How does a binder grip a helical surface where greasy leucine, valine and isoleucine side chains lie among serines and positively charged lysines? It has to cover the nonpolar patches while accommodating their polar neighbours. Here a nanobody faces that problem on a STAS/SEC14 domain-containing protein from Cytophagales.

Target sequence: MMPFYESPDKSITSFINNKEEYIIIKMEGDINDEEYKEVFMLLLDREKTQGYTKVLFNQENVGNVSSKSRAWLVLKFIPMLQKQLGTNFEVAVVKSSTTFQRITAQVLLKSIMAINNKFRIGYFEDRNTAKEWLASKKK

Starting nanobody: EVQLVESGGGLVQPGRSLTLSCAASGFTSGIAFAGWYRQAPGKQRELVAAIFFDYTRYADSVKGRFTISRDNAKNSIYLQMNSLRPEDTALYYCAAFFPNEPGFYWGQGTQVTVSS

All structures and binding changes are computed, not measured. Each variant is compared with its parent, the best design so far. Numbering runs sequentially along each chain, not by an antibody scheme.

## F97→R

In CDR3, F97 rests against the target's V107 and K110. What does F97→R do to binding?

Predicted binding is greatly impaired, and the variant cannot be placed reliably. A long, positive side chain probably sits badly beside K110.

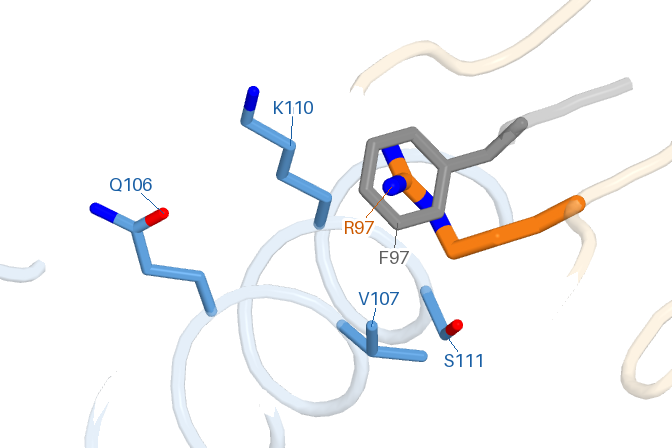
F97→R beside target V107 and K110, with the old side chain gray, the new one orange and target residues blue. Only one of the repeated predictions is pictured each time, with dashes for its possible hydrogen bonds; only those that persist from model to model count as bonds in the text.

## F53→E + Y55→I

In CDR2, F53 contacts target S67 and R70, while Y55 contacts target K68 and A71. Is F53→E + Y55→I likely to make the binder stickier?

No, it is predicted to be less sticky. Its pose is uncertain, and this pairing cannot separate the two mutations' effects.

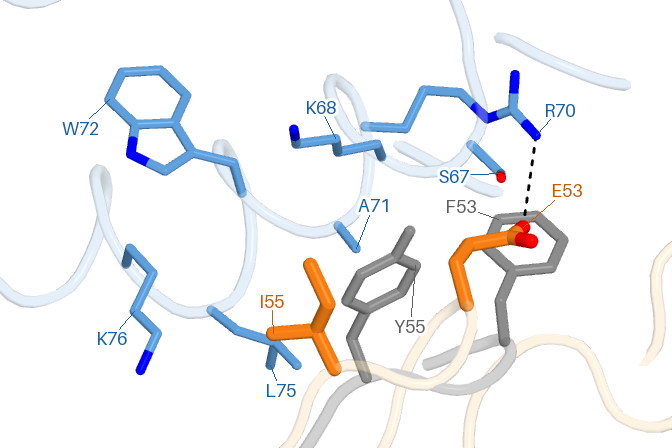
F53→E + Y55→I near target S67, K68, R70 and A71.

## Y55→R

Y55→R alone replaces the ring lying on target K68 and A71. Which binds more tightly, variant or parent?

The parent, by a wide predicted margin. No dependable pose emerges, but exchanging an aromatic face for positive charge near K68 is a plausible cost.

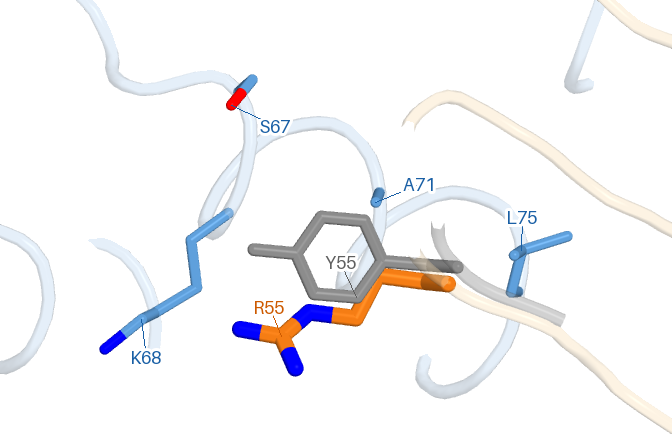
Y55→R near target K68, A71 and L75.

## F33→G + T56→L

CDR1's F33 covers target S111, A114 and I115, and CDR2's T56 grazes target L75. Would you expect F33→G + T56→L to help engagement?

No, it is expected to hinder it severely, and the placement is unresolved. Glycine may leave a hollow where the ring was, though T56→L could contribute.

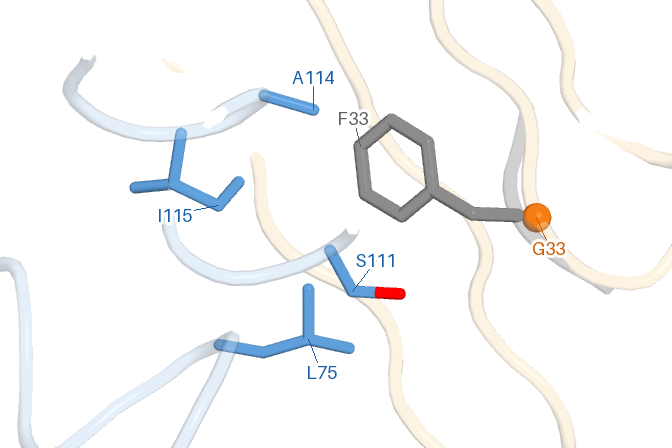
F33→G, laid onto the parent's pose, with target S111, A114 and I115.

## A32→I + F52→W

CDR1's A32 brushes target V107, while CDR2's F52 meets target R70, A71, V74, L75, V107 and S111. Is A32→I + F52→W favourable?

It is computed to be unfavourable, with no trustworthy pose. Both side chains grow, so either might crowd the interface.

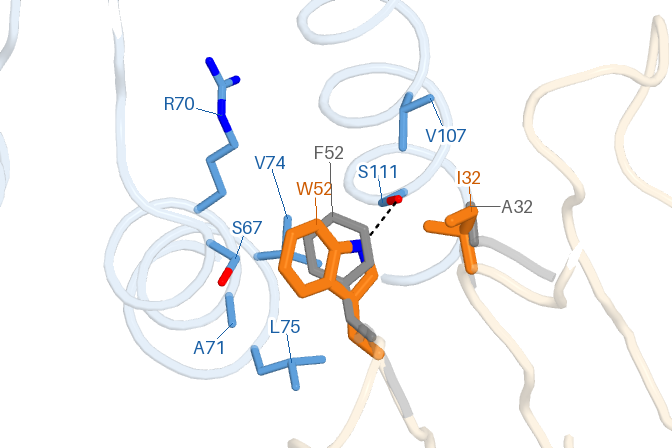
A32→I + F52→W among target A71, V74, L75 and V107.

## R57→N

CDR2's R57 lies along target L75 and P79. How does R57→N affect binding?

Modelled binding is impaired. The new contacts are uncertain, but asparagine probably lacks the reach of arginine's hydrocarbon stem.

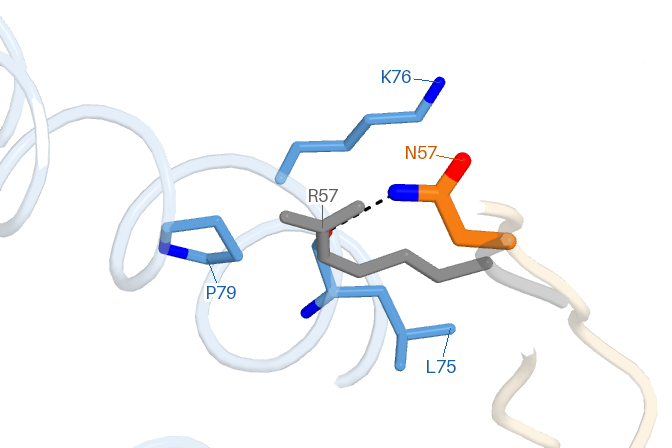
R57→N near target L75, K76 and P79.

## F53→D

F53→D puts an acid in place of the ring against target S67 and R70. Does the binder become stickier?

No, predicted binding is about unchanged. Aspartate only skims those residues, suggesting that the ring is dispensable or that attraction to nearby positive charge offsets its loss.

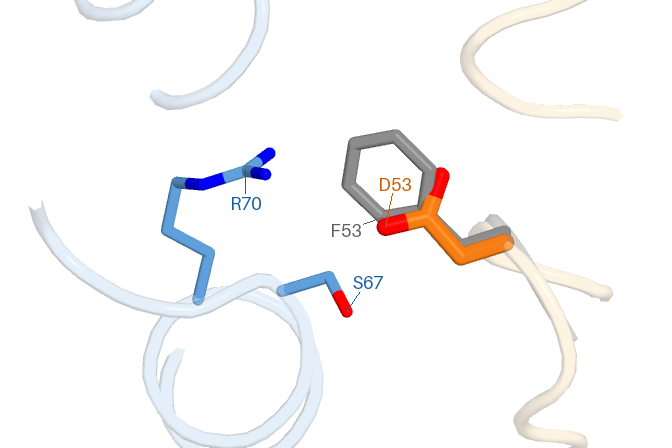
F53→D beside target S67 and R70.

## F52→M

F52→M replaces the ring that spans the target from R70 and L75 across to V107 and S111. Does variant or parent hold more tightly?

The variant is predicted to, and it becomes the parent. M52 keeps target A71, V74, L75 and S111. The binder's Y55 gains target W72 and L75, and its F53 trades R70 for K68, while its F33 and P99 lose some contact. A flexible nonpolar chain may let CDR2 settle better.

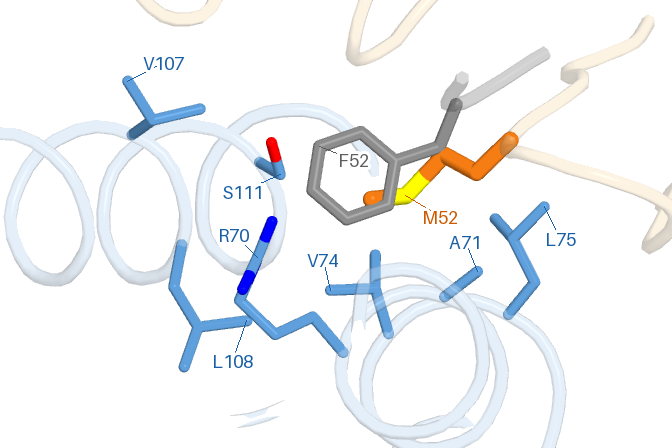
F52→M among target A71, V74, L75 and S111.

## A50→I + T56→E

In CDR2, A50 just reaches target L75, and T56 now makes a backbone hydrogen bond with target K76. Should A50→I + T56→E help engagement?

No, it is predicted to hinder it greatly. Without a reliable pose, crowding at position 50 is only a guess, and glutamate may share the blame.

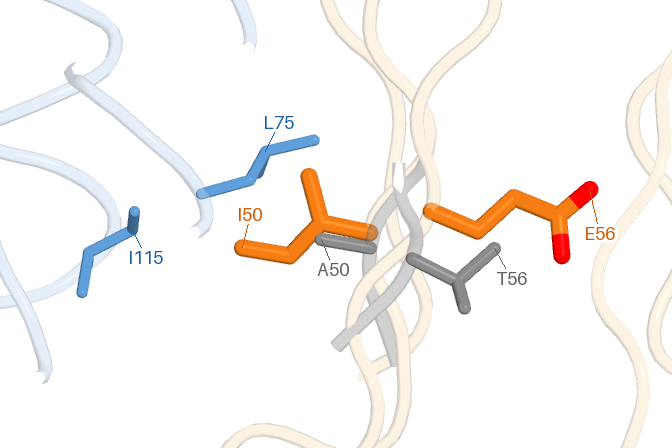
A50→I + T56→E near target L75 and I115.

## R57→V

R57→V puts a short, branched side chain where arginine meets target L75 and P79. Is that favourable?

It is computed to be strongly unfavourable, with no settled pose. As asparagine also loses ground, length or positive charge seems to matter here.

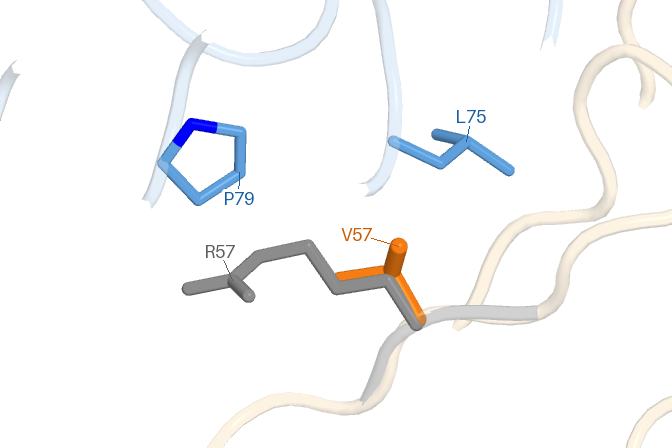
R57→V, laid onto the parent's pose, with target L75 and P79.

## A50→V

A50→V alone enlarges the alanine that grazes target L75. What happens to binding?

Predicted binding is impaired. V50 now presses on target L75 and I115, and other contacts shift, with the binder's F53 losing target K68. The added packing does not explain the loss, though extra bulk might strain the fit.

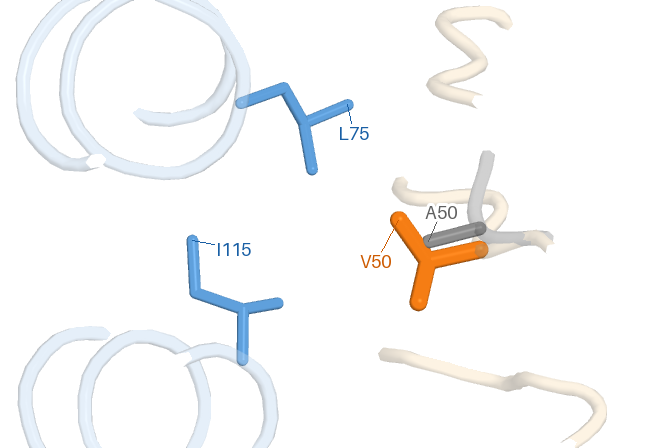
A50→V beside target L75 and I115.

## F104→L

CDR3's F104 leans on target A114. Is F104→L likely to add stickiness?

No, modelled binding stays about level. Leucine has no consistent target contact, while the binder's F33 regains target S111. The ring's contribution appears modest.

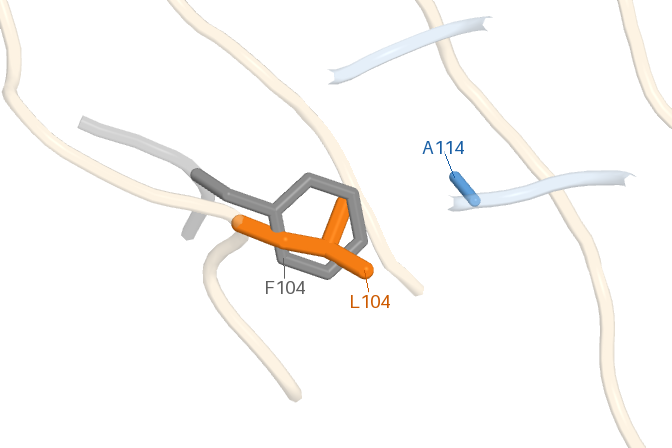
F104→L near target A114.

## F97→I

The binder's F97 now contacts target V107, K110 and S111. Which binds more tightly, F97→I or the parent?

The variant, by a large predicted margin, so it is carried forward. I97 keeps K110 and S111, and the binder's F33 also reaches S111. A more compact side chain may let this helix seat better.

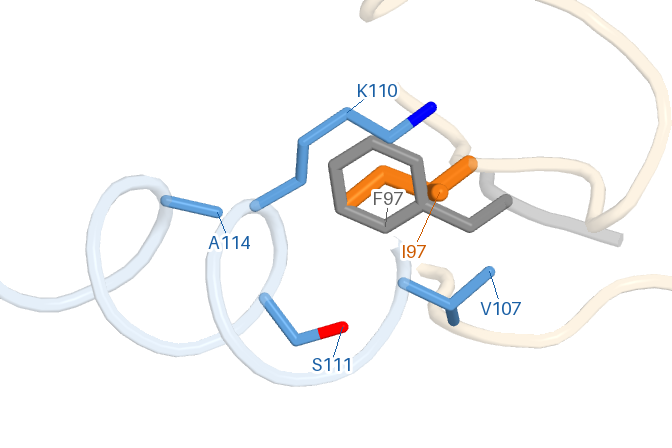
F97→I among target V107, K110, S111 and A114.

## F53→E + G103→R

The binder's F53 lies against target S67 and K68, and CDR3's G103 brushes target K110. Would F53→E + G103→R help engagement?

Yes, it is expected to help, and both mutations join the parent. E53 hydrogen-bonds to target S67 and contacts A71, while R103 finds no lasting partner. The binder's P102 swaps a backbone hydrogen bond with target K110 for packing against Q106 and V107, and its R57 leaves target L75. Either the new hydrogen bond or the CDR3 rearrangement could explain the gain.

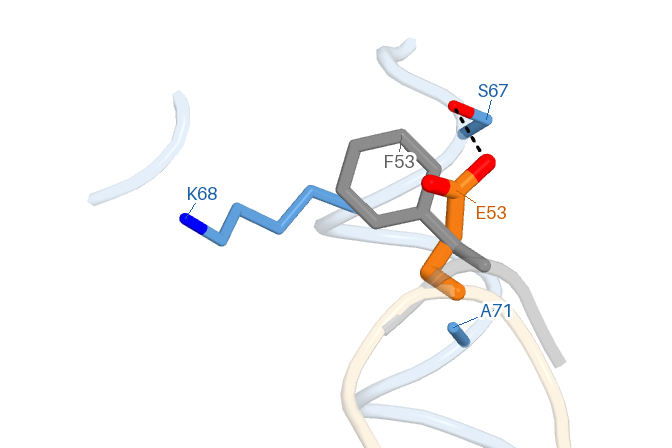
F53→E beside target S67, K68 and A71.

## M52→I

The binder's M52 nestles against target A71, V74, L75 and S111. Is M52→I favourable?

It is predicted to be unfavourable. Isoleucine keeps the other contacts but loses S111, probably because its branched chain has less reach.

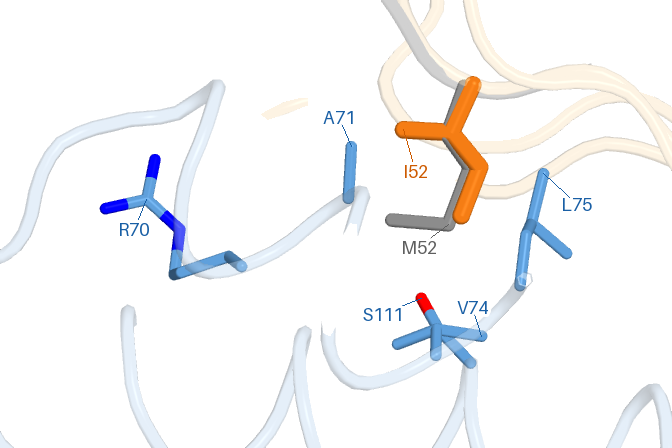
M52→I among target A71, V74, L75 and S111.

## N100→R

CDR3's N100 makes glancing contact with target I103. How does N100→R change binding?

Computed binding is essentially unchanged. Arginine also only grazes I103, suggesting a peripheral position.

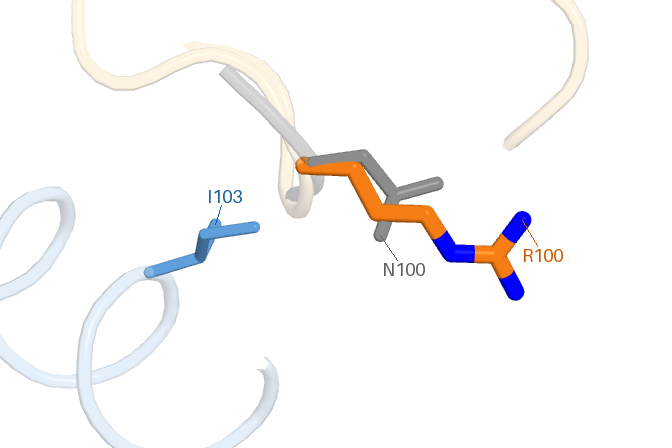
N100→R near target I103.

## F33→M + I97→N

The binder's F33 covers target S111, A114 and I115, and its I97 meets target K110 and S111. Does F33→M + I97→N make it stickier?

No, the prediction is about the same. M33 keeps S111 and I115, while N97 hydrogen-bonds to target S111 and the V107 backbone. The binder's F104 gains K110 and S111, and its M52 loses S111. Hydrogen bonds may compensate for lost packing, but neither mutation is tested alone.

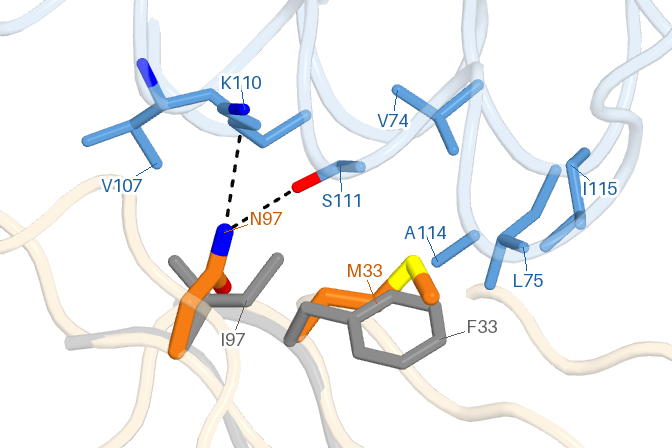
F33→M + I97→N near target V107, K110, S111 and I115.

## P99→S

CDR3's P99 lightly touches target I103 and V107. Which holds more tightly, P99→S or the parent?

Neither, as they are predicted to be equivalent. Serine makes the same faint contacts, so proline's rigidity seems unnecessary.

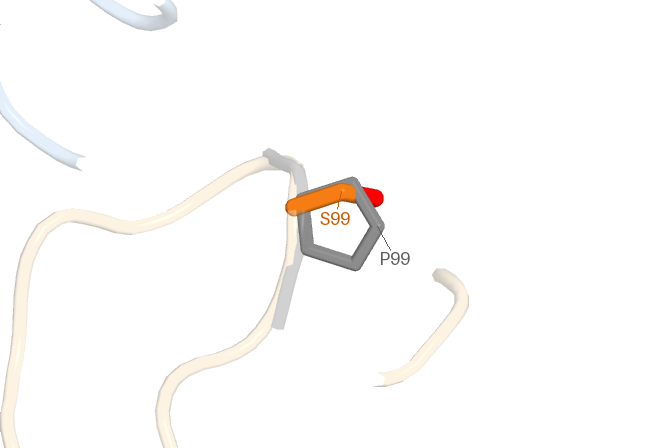
P99→S, with no target residue close enough to draw.

## What does this target want?

The best design carries F52→M + F53→E + F97→I + G103→R. It has a confidently modelled interface and is predicted to bind far better than the start.

Its sequence: EVQLVESGGGLVQPGRSLTLSCAASGFTSGIAFAGWYRQAPGKQRELVAAIMEDYTRYADSVKGRFTISRDNAKNSIYLQMNSLRPEDTALYYCAAIFPNEPRFYWGQGTQVTVSS

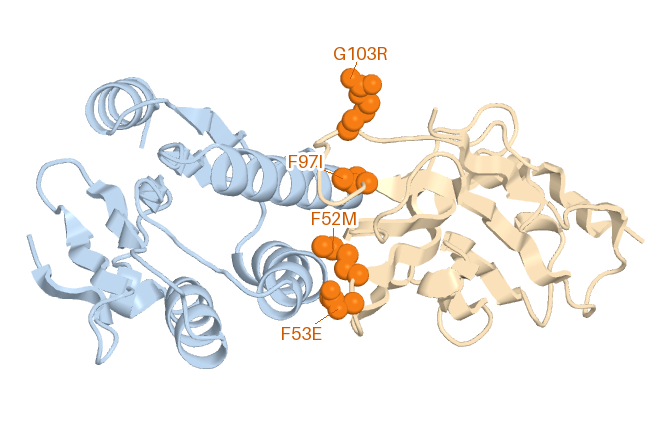
The final complex, with the target pale blue, the binder pale orange and side chains changed from the start as orange spheres.

The predictions favour a flexible nonpolar side chain at binder position 52, against target A71, V74 and L75, where methionine beats both phenylalanine and isoleucine. At 97 they favour compact isoleucine beside target K110 and S111, with asparagine tolerated alongside M33.

They also favour keeping the binder's aromatic Y55, long R57, small A50 and a substantial nonpolar residue at 33. Its framework adds contacts that no variant tests: Y37 hydrogen-bonds to the target's A114 backbone, and L47 rests on target I115. Binder position 53 accepts an acid, while 99, 100 and 104 tolerate the substitutions tried.

The predictions argue against arginine at binder positions 55 and 97, both near target lysines, and against shortening 57 or enlarging 50. Glycine at 33, isoleucine at 32, tryptophan at 52 and changes at 56 are also suspect, though each appears only with a second mutation.